Engineer: What surface does this 92-residue minibinder cover? Its target is an Hpt domain-containing protein from Phenylobacterium.

The target sequence is: MDDALVEVRRQFRQRCSGDLRALRSAMREPRGIAATSFQTMVHRISGIAGTLGFPELGAAAVEVDRDFSRDAEISLAGLQRLEIALAEVAEPPGDLSAR

The starting binder is: NTMRDGLEELRKLRDFLEEAVKRGPEYKKRGPDALRVYRVAKPFVRNKKELEILSFAVRHARSFIRSGDLFFAKVALVFAEGMVEIFEEALA

Co-folded model of the target and the binder:
Amino acid sequence: MDDALVEVRRQFRQRCSGDLRALRSAMREPRGIAATSFQTMVHRISGIAGTLGFPELGAAAVEVDRDFSRDAEISLAGLQRLEIALAEVAEPPGDLSAR
Amino acid sequence: NTMRDGLEELRKLRDFLEEAVKRGPEYKKRGPDALRVYRVAKPFVRNKKELEILSFAVRHARSFIRSGDLFFAKVALVFAEGMVEIFEEALA
């Protein structure tokens, strides 16, 4: 199980790169965050991230997902928190060369 | 229900998830009743960690069945395999 979990965690991080691009795109267009595809993405992250050991990302996604469920206005601060958490998970291991 | 009944349900879930990962999103239509798997296996779970593994397997399997997103199936498979091993060792 430990080896399989390491591999699934790696794949999740790769998927988070695409999710980060989608989030940034959605934030550039006000109607973007209302799209069903964006809401589905956030819901999936909120359901998986904590399971795989990314509690900060999970918490940020849960807050945004809860706002969708309540038909509440999604705050810029909430979206920015999610963006930061996604970026931290998606960052490639080799980025150390940029220091 | 017995612990062997729970193992049988867990094996059905594991086998479904394995096939889903191999065959693709349309295989979600062949999904077992994931809530039944939970109900039958839960009484034989011995501690909080085992309950967490079972819960992750079932929750993510349900998410795959609803959405067709194979990543949920991949996650669920990890925990379903773990739970099968736990039950097999307990029954050995």

Analyst: It covers a mostly helical surface. Target Met1, Ala4, Leu5, Val8, Phe12, Ile48 and Leu52 make it largely hydrophobic, while Gln11 and Thr51 add polar groups, and Arg15 and Arg44 add positive charge. Every structure and outcome here is a prediction, with no measured affinity behind it.

Engineer: Each step builds on the best design so far, the baseline. What does V78A, in binder helix 5, do?

Analyst: The calculation strongly disfavors it. Binder Val78 rests against target Ala4, Leu5 and Val8, whereas the alanine variant has no reliable pose. Removing two methyl groups probably leaves that hydrophobic patch underfilled.

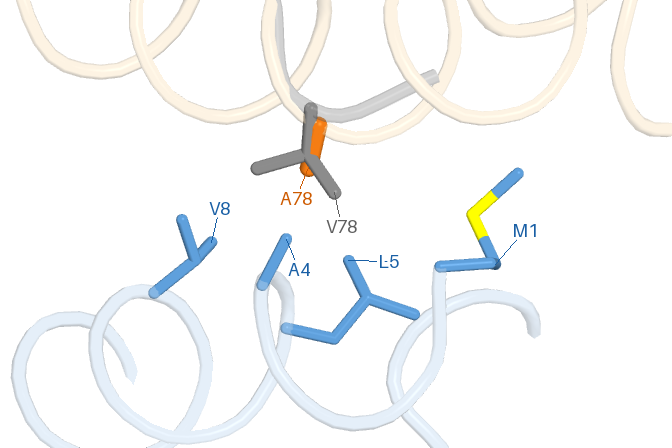
V78A beside target Ala4, Leu5 and Val8, with the old side chain gray, the new one orange and target residues blue. Dashes in these pictures mark polar contacts in a single prediction; the discussion ignores those that don't recur across predictions.

Engineer: And R59E, in helix 4?

Analyst: It is disfavored. Binder Arg59 hydrogen-bonds to target Thr51, but the shorter, negative glutamate finds no lasting partner. New packing elsewhere, of binder Phe72 against target Gly47 and binder Phe79 against target Leu5, apparently fails to compensate.

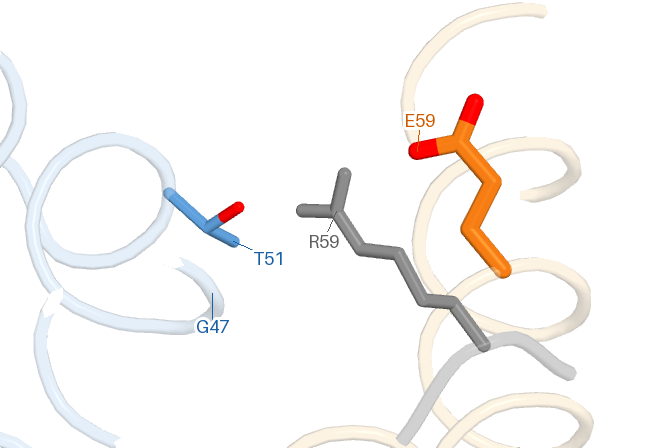
R59E with target Gly47 and Thr51.

Engineer: What about F71Y, in helix 5?

Analyst: That is strongly disfavored. Binder Phe71 nestles among target Val8, Gln11, Phe12, Ile48 and Leu52, and with tyrosine the binder's placement becomes uncertain. There may be no room for a hydroxyl at the ring's tip.

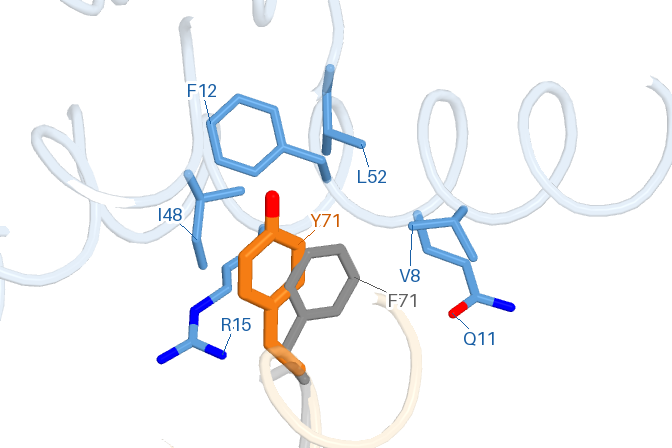
F71Y overlaid on the earlier pose, among target Val8, Phe12, Ile48 and Leu52.

Engineer: How does F56I/D69T/F79L fare?

Analyst: The combination is heavily disfavored. In the baseline, binder Phe56 and Phe79 both touch target Thr51, with the latter also reaching target Met1. Asp69, in a binder loop, forms salt bridges with target Arg15 and Arg44. The variant loses two rings and a charge and has no dependable pose, but no single change can be blamed.

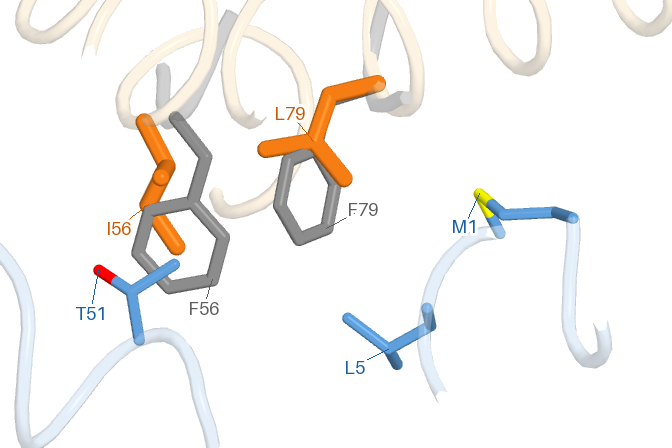
F79L and F56I overlaid on the earlier pose, near target Met1, Leu5 and Thr51.

Engineer: And R59M/D69E/K74M?

Analyst: Also strongly disfavored, with no trustworthy placement. Methionine cannot replace binder Arg59's hydrogen bond to target Thr51, and glutamate lengthens the acid facing the target arginines. Binder Lys74, in helix 5, only grazes target Val8 and Gln11. This step cannot separate the three effects.

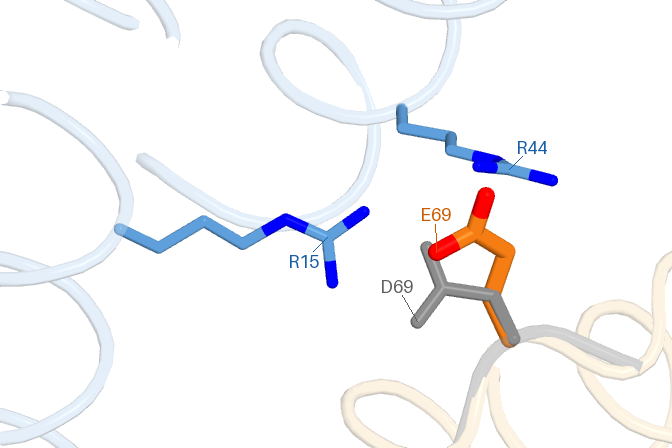
D69E overlaid on the earlier pose, facing target Arg15 and Arg44.

Engineer: What happens with F72K, in helix 5?

Analyst: The calculation disfavors it. Binder Phe72 lies against target Arg44 and Ile48, while the lysine variant cannot be placed with confidence. A positive charge so near that arginine may be repelled.

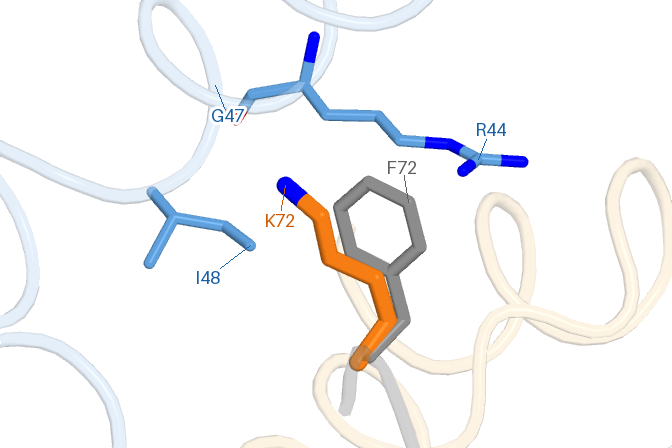
F72K overlaid on the earlier pose, by target Arg44, Gly47 and Ile48.

Engineer: Further along that helix, what about F79W?

Analyst: It is disfavored by a wide margin. Binder Phe79 fits against target Met1 and Thr51, and tryptophan leaves the pose unresolved. Its double ring is plausibly too bulky for the space.

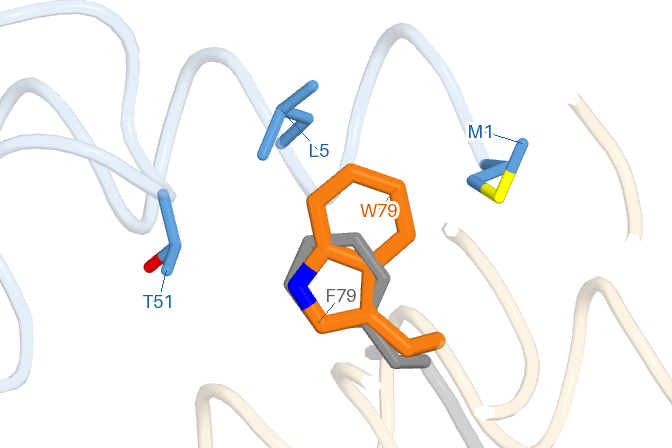
F79W with target Met1, Leu5 and Thr51.

Engineer: What does D69E do alone?

Analyst: Even alone it is strongly disfavored. Binder Asp69 pairs with target Arg15 and Arg44, yet glutamate, with the same charge, gives no reliable complex. Those salt bridges seem to depend on exactly where the carboxylate sits, which an extra methylene would alter.

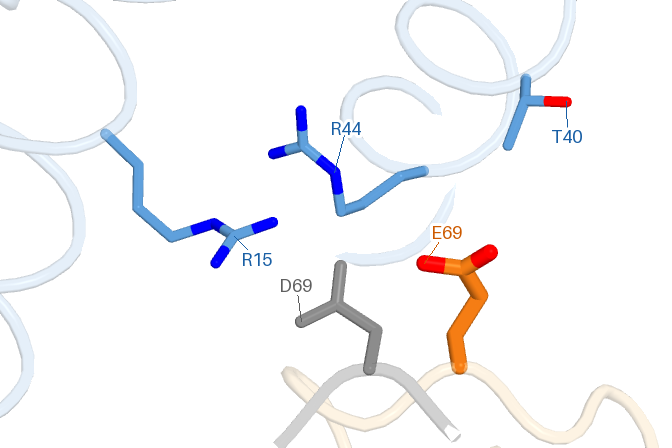
D69E with target Arg15, Thr40 and Arg44.

Engineer: And F72D?

Analyst: The calculation favors it, and it becomes the baseline. Binder Asp72 still touches target Ile48 but loses the ring's packing against target Arg44. Binder His60 now reaches target Ile48, and binder Phe79 reaches target Leu5. Given the lysine result, negative charge may suit this positive neighborhood, although no new salt bridge appears.

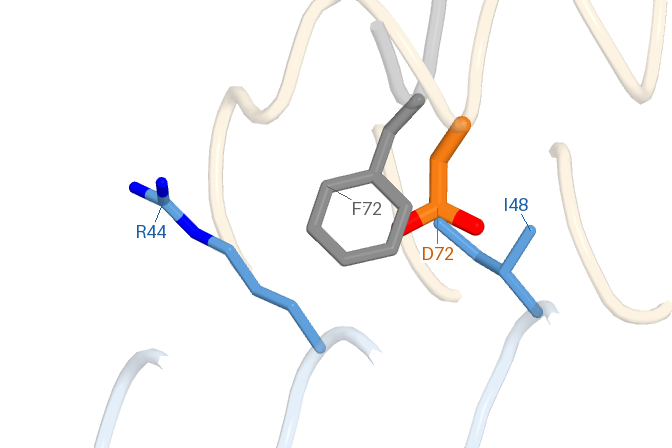
F72D beside target Arg44 and Ile48.

Engineer: With Asp72 carried forward, how does F71Q do?

Analyst: It is strongly disfavored. Here binder Phe71 contacts target Val8, Gln11, Phe12, Arg15, Ile48 and Leu52, and glutamine yields no convincing pose. In this background, a polar amide apparently cannot make up for the ring's broad packing.

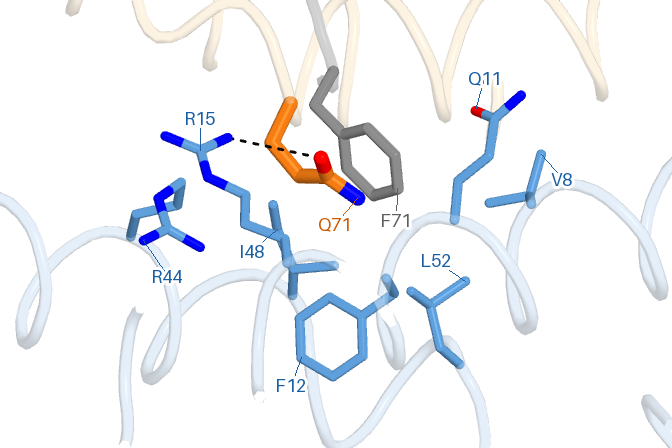
F71Q among target Val8, Phe12, Arg15, Arg44 and Ile48.

Engineer: And F71P at the same position?

Analyst: Heavily disfavored too, with the placement uncertain. Proline is unlikely to span the ring's site between target Phe12 and Ile48, and its constrained backbone may also disturb binder helix 5.

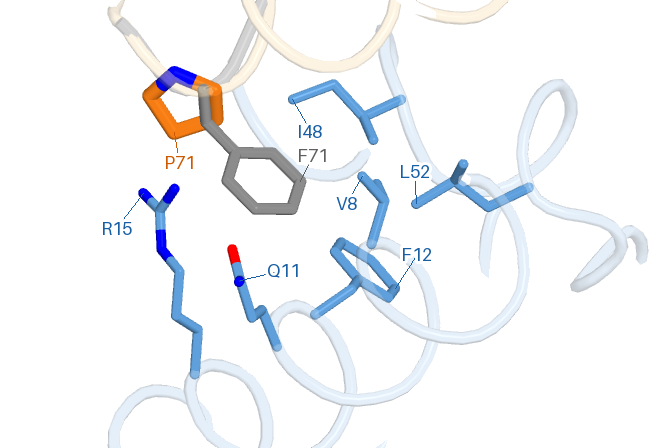
F71P overlaid on the earlier pose, among target Val8, Phe12, Ile48 and Leu52.

Engineer: What comes of F56Y/F71Q/D72F?

Analyst: This set is strongly favored, and all three changes enter the baseline. Binder Tyr56, in helix 4, rests on target Thr51 as phenylalanine does. Binder Gln71 gives up much of the ring's hydrophobic contact, but hydrogen-bonds to target Arg15 and Arg44 and lies against target Arg44 and Ile48. The restored binder Phe72 covers target Arg44 again, as well as Ile48.

So a glutamine that is disfavored alone belongs to a favored combination. The neighboring ring may hold the target arginine where the amide can reach it, but the tyrosine could also contribute, and none of the three earns sole credit.

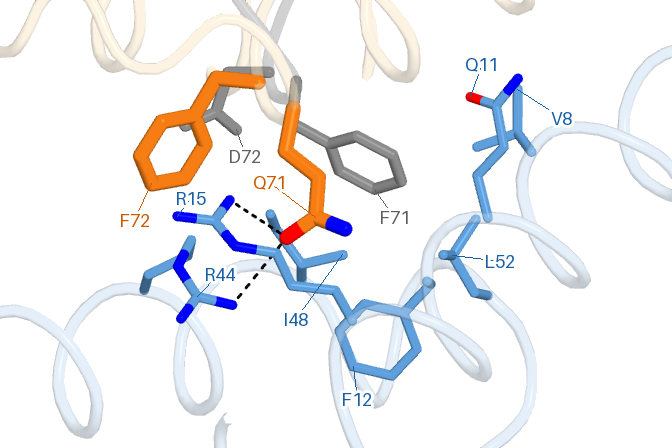
F71Q and D72F with target Phe12, Arg15, Arg44 and Ile48.

Engineer: From that baseline, what does V75W do in helix 5?

Analyst: The calculation strongly disfavors it. Binder Val75 sits against target Val8 and Leu52, whereas tryptophan meets target Leu5 and Thr51 in a different binding pose. The large ring probably cannot fit the valine's space and displaces the binder.

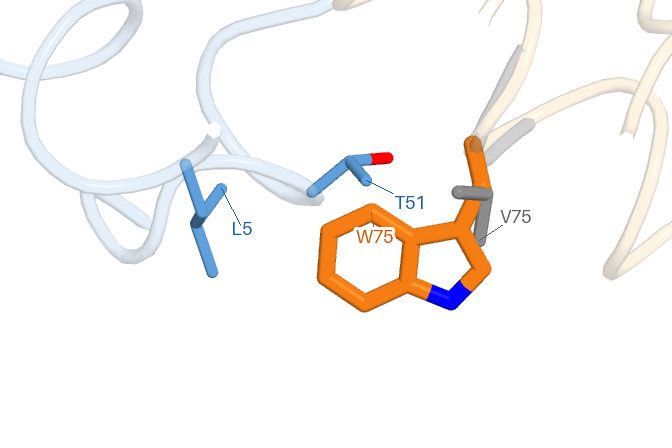
V75W near target Leu5 and Thr51, with the old binder overlaid on the new pose.

Engineer: How about R59D?

Analyst: Strongly disfavored, and no clear pose emerges. Aspartate lacks the reach and donor groups that binder Arg59 offers target Thr51. Both acids now fare worse here, which suggests that arginine's length, hydrogen bonding or charge matters.

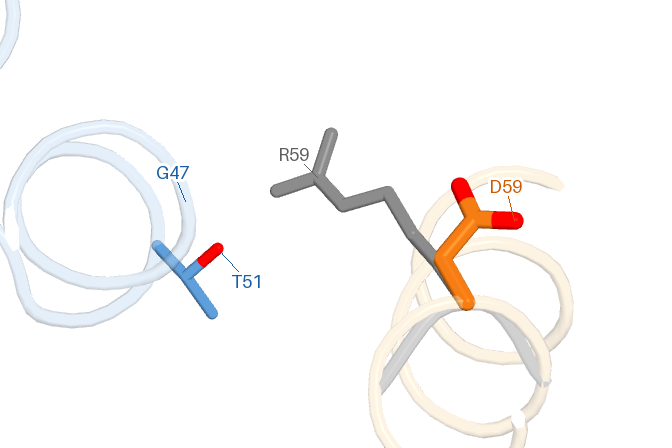
R59D overlaid on the earlier pose, near target Gly47 and Thr51.

Engineer: And N47S, in a binder loop?

Analyst: That change is disfavored. Neither asparagine nor serine keeps in contact with the target, so the contacts do not explain it.

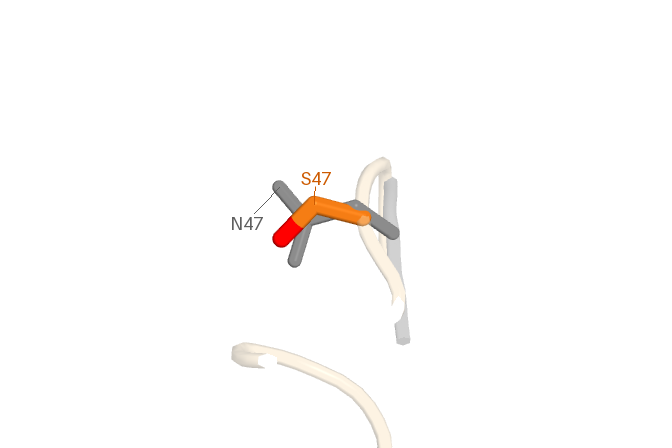
N47S, with no target residue close enough to be drawn.

Engineer: What does Y56K do?

Analyst: It is disfavored by a large margin. Binder Tyr56 leans on target Thr51, and the lysine variant has no dependable placement. A flexible, charged chain is probably a poor substitute for a flat ring.

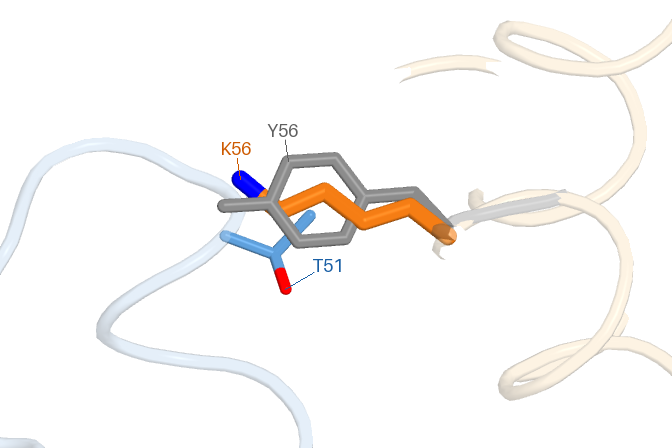
Y56K overlaid on the earlier pose, beside target Thr51.

Engineer: And Q71V?

Analyst: The calculation heavily disfavors it and leaves the pose uncertain. Valine's side chain cannot make binder Gln71's hydrogen bonds to target Arg15 and Arg44, and it is presumably too short to pack as phenylalanine does.

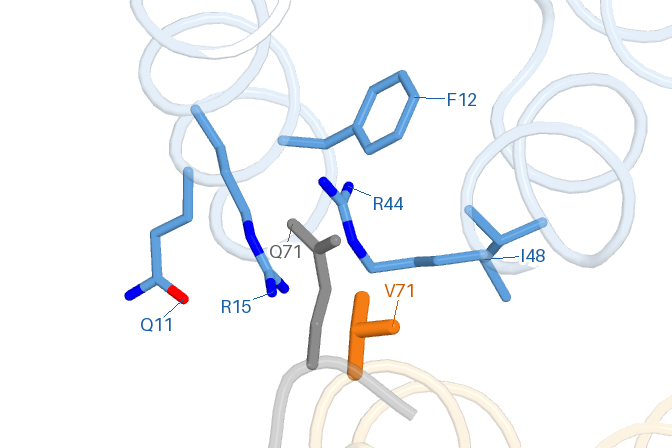
Q71V with target Arg15, Arg44 and Ile48.

Engineer: How does Y56Q/Q71E/F79S compare?

Analyst: It is strongly disfavored. Binder Gln56 still touches target Thr51, and binder Glu71 replaces the amide's hydrogen bonds with salt bridges to both target arginines. Binder Ser79, however, loses the ring's contacts with target Met1, Leu5 and Thr51.

Elsewhere, binder Lys74 gains a hydrogen bond to target Gln11 and binder Val75 meets target Thr51, while binder His60 and Val78 stop packing against target Thr51 and Val8, respectively. Lost packing may outweigh the new polar contacts, though the changes are not isolated.

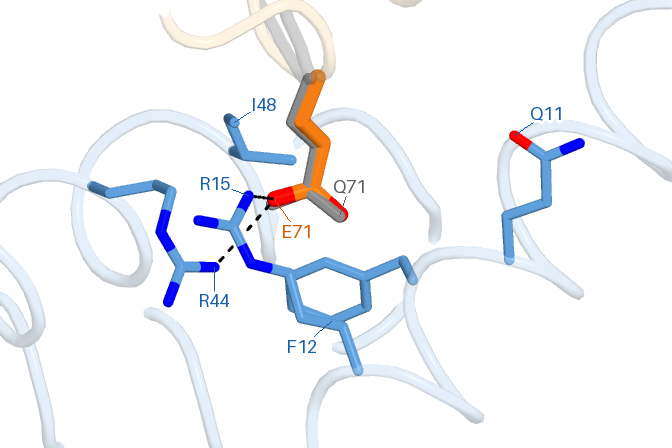
Q71E with target Gln11, Arg15, Arg44 and Ile48.

Engineer: What about Q71R?

Analyst: Strongly disfavored, with no reliable pose. Where binder Gln71 hydrogen-bonds to target Arg15 and Arg44, another arginine would likely bring both crowding and repulsion.

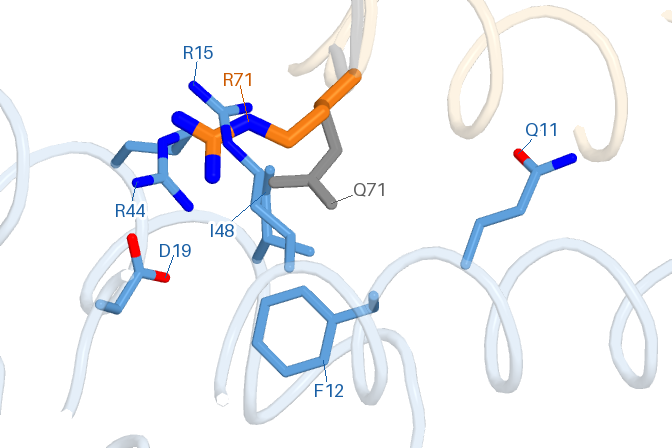
Q71R overlaid on the earlier pose, near target Arg15, Asp19, Arg44 and Ile48.

Engineer: Which design is best overall?

Analyst: The baseline set by F56Y/F71Q/D72F, which the calculation strongly favors over the start. Because binder position 72 returns to phenylalanine, the net change is F56Y/F71Q. Its interface is predicted with confidence.

Its sequence is: NTMRDGLEELRKLRDFLEEAVKRGPEYKKRGPDALRVYRVAKPFVRNKKELEILSYAVRHARSFIRSGDLQFAKVALVFAEGMVEIFEEALA

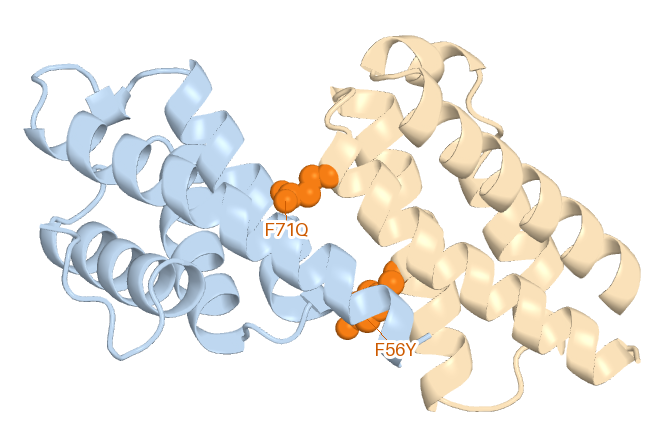
The whole final complex, with the target pale blue, the binder pale orange and side chains that differ from the start as orange spheres.

Engineer: So what does this target want from a binder?

Analyst: At target Arg15 and Arg44, the predictions favor precisely placed partners: the short acid of binder Asp69, and Gln71 when accompanied by Phe72 and Tyr56. Over the hydrophobic patch, they favor closely sized side chains, with binder Val75 and Val78 against target Val8, and binder Phe79 against target Met1 and Leu5. Around target Thr51, they favor an aromatic ring at binder position 56 and a hydrogen bond from binder Arg59. Binder His60 hydrogen-bonds to target Thr51 and the Gly47 backbone, and binder Ile53 touches target Met1, but neither is varied.

On the binder, the predictions disfavor positive charge at 56, 71 or 72, acids at 59, tryptophan at 75 or 79, alanine at 78, and tyrosine, proline or valine at 71. Even a conservative change like D69E can be costly, and a residue like Gln71 has to be judged together with the residues that accompany it.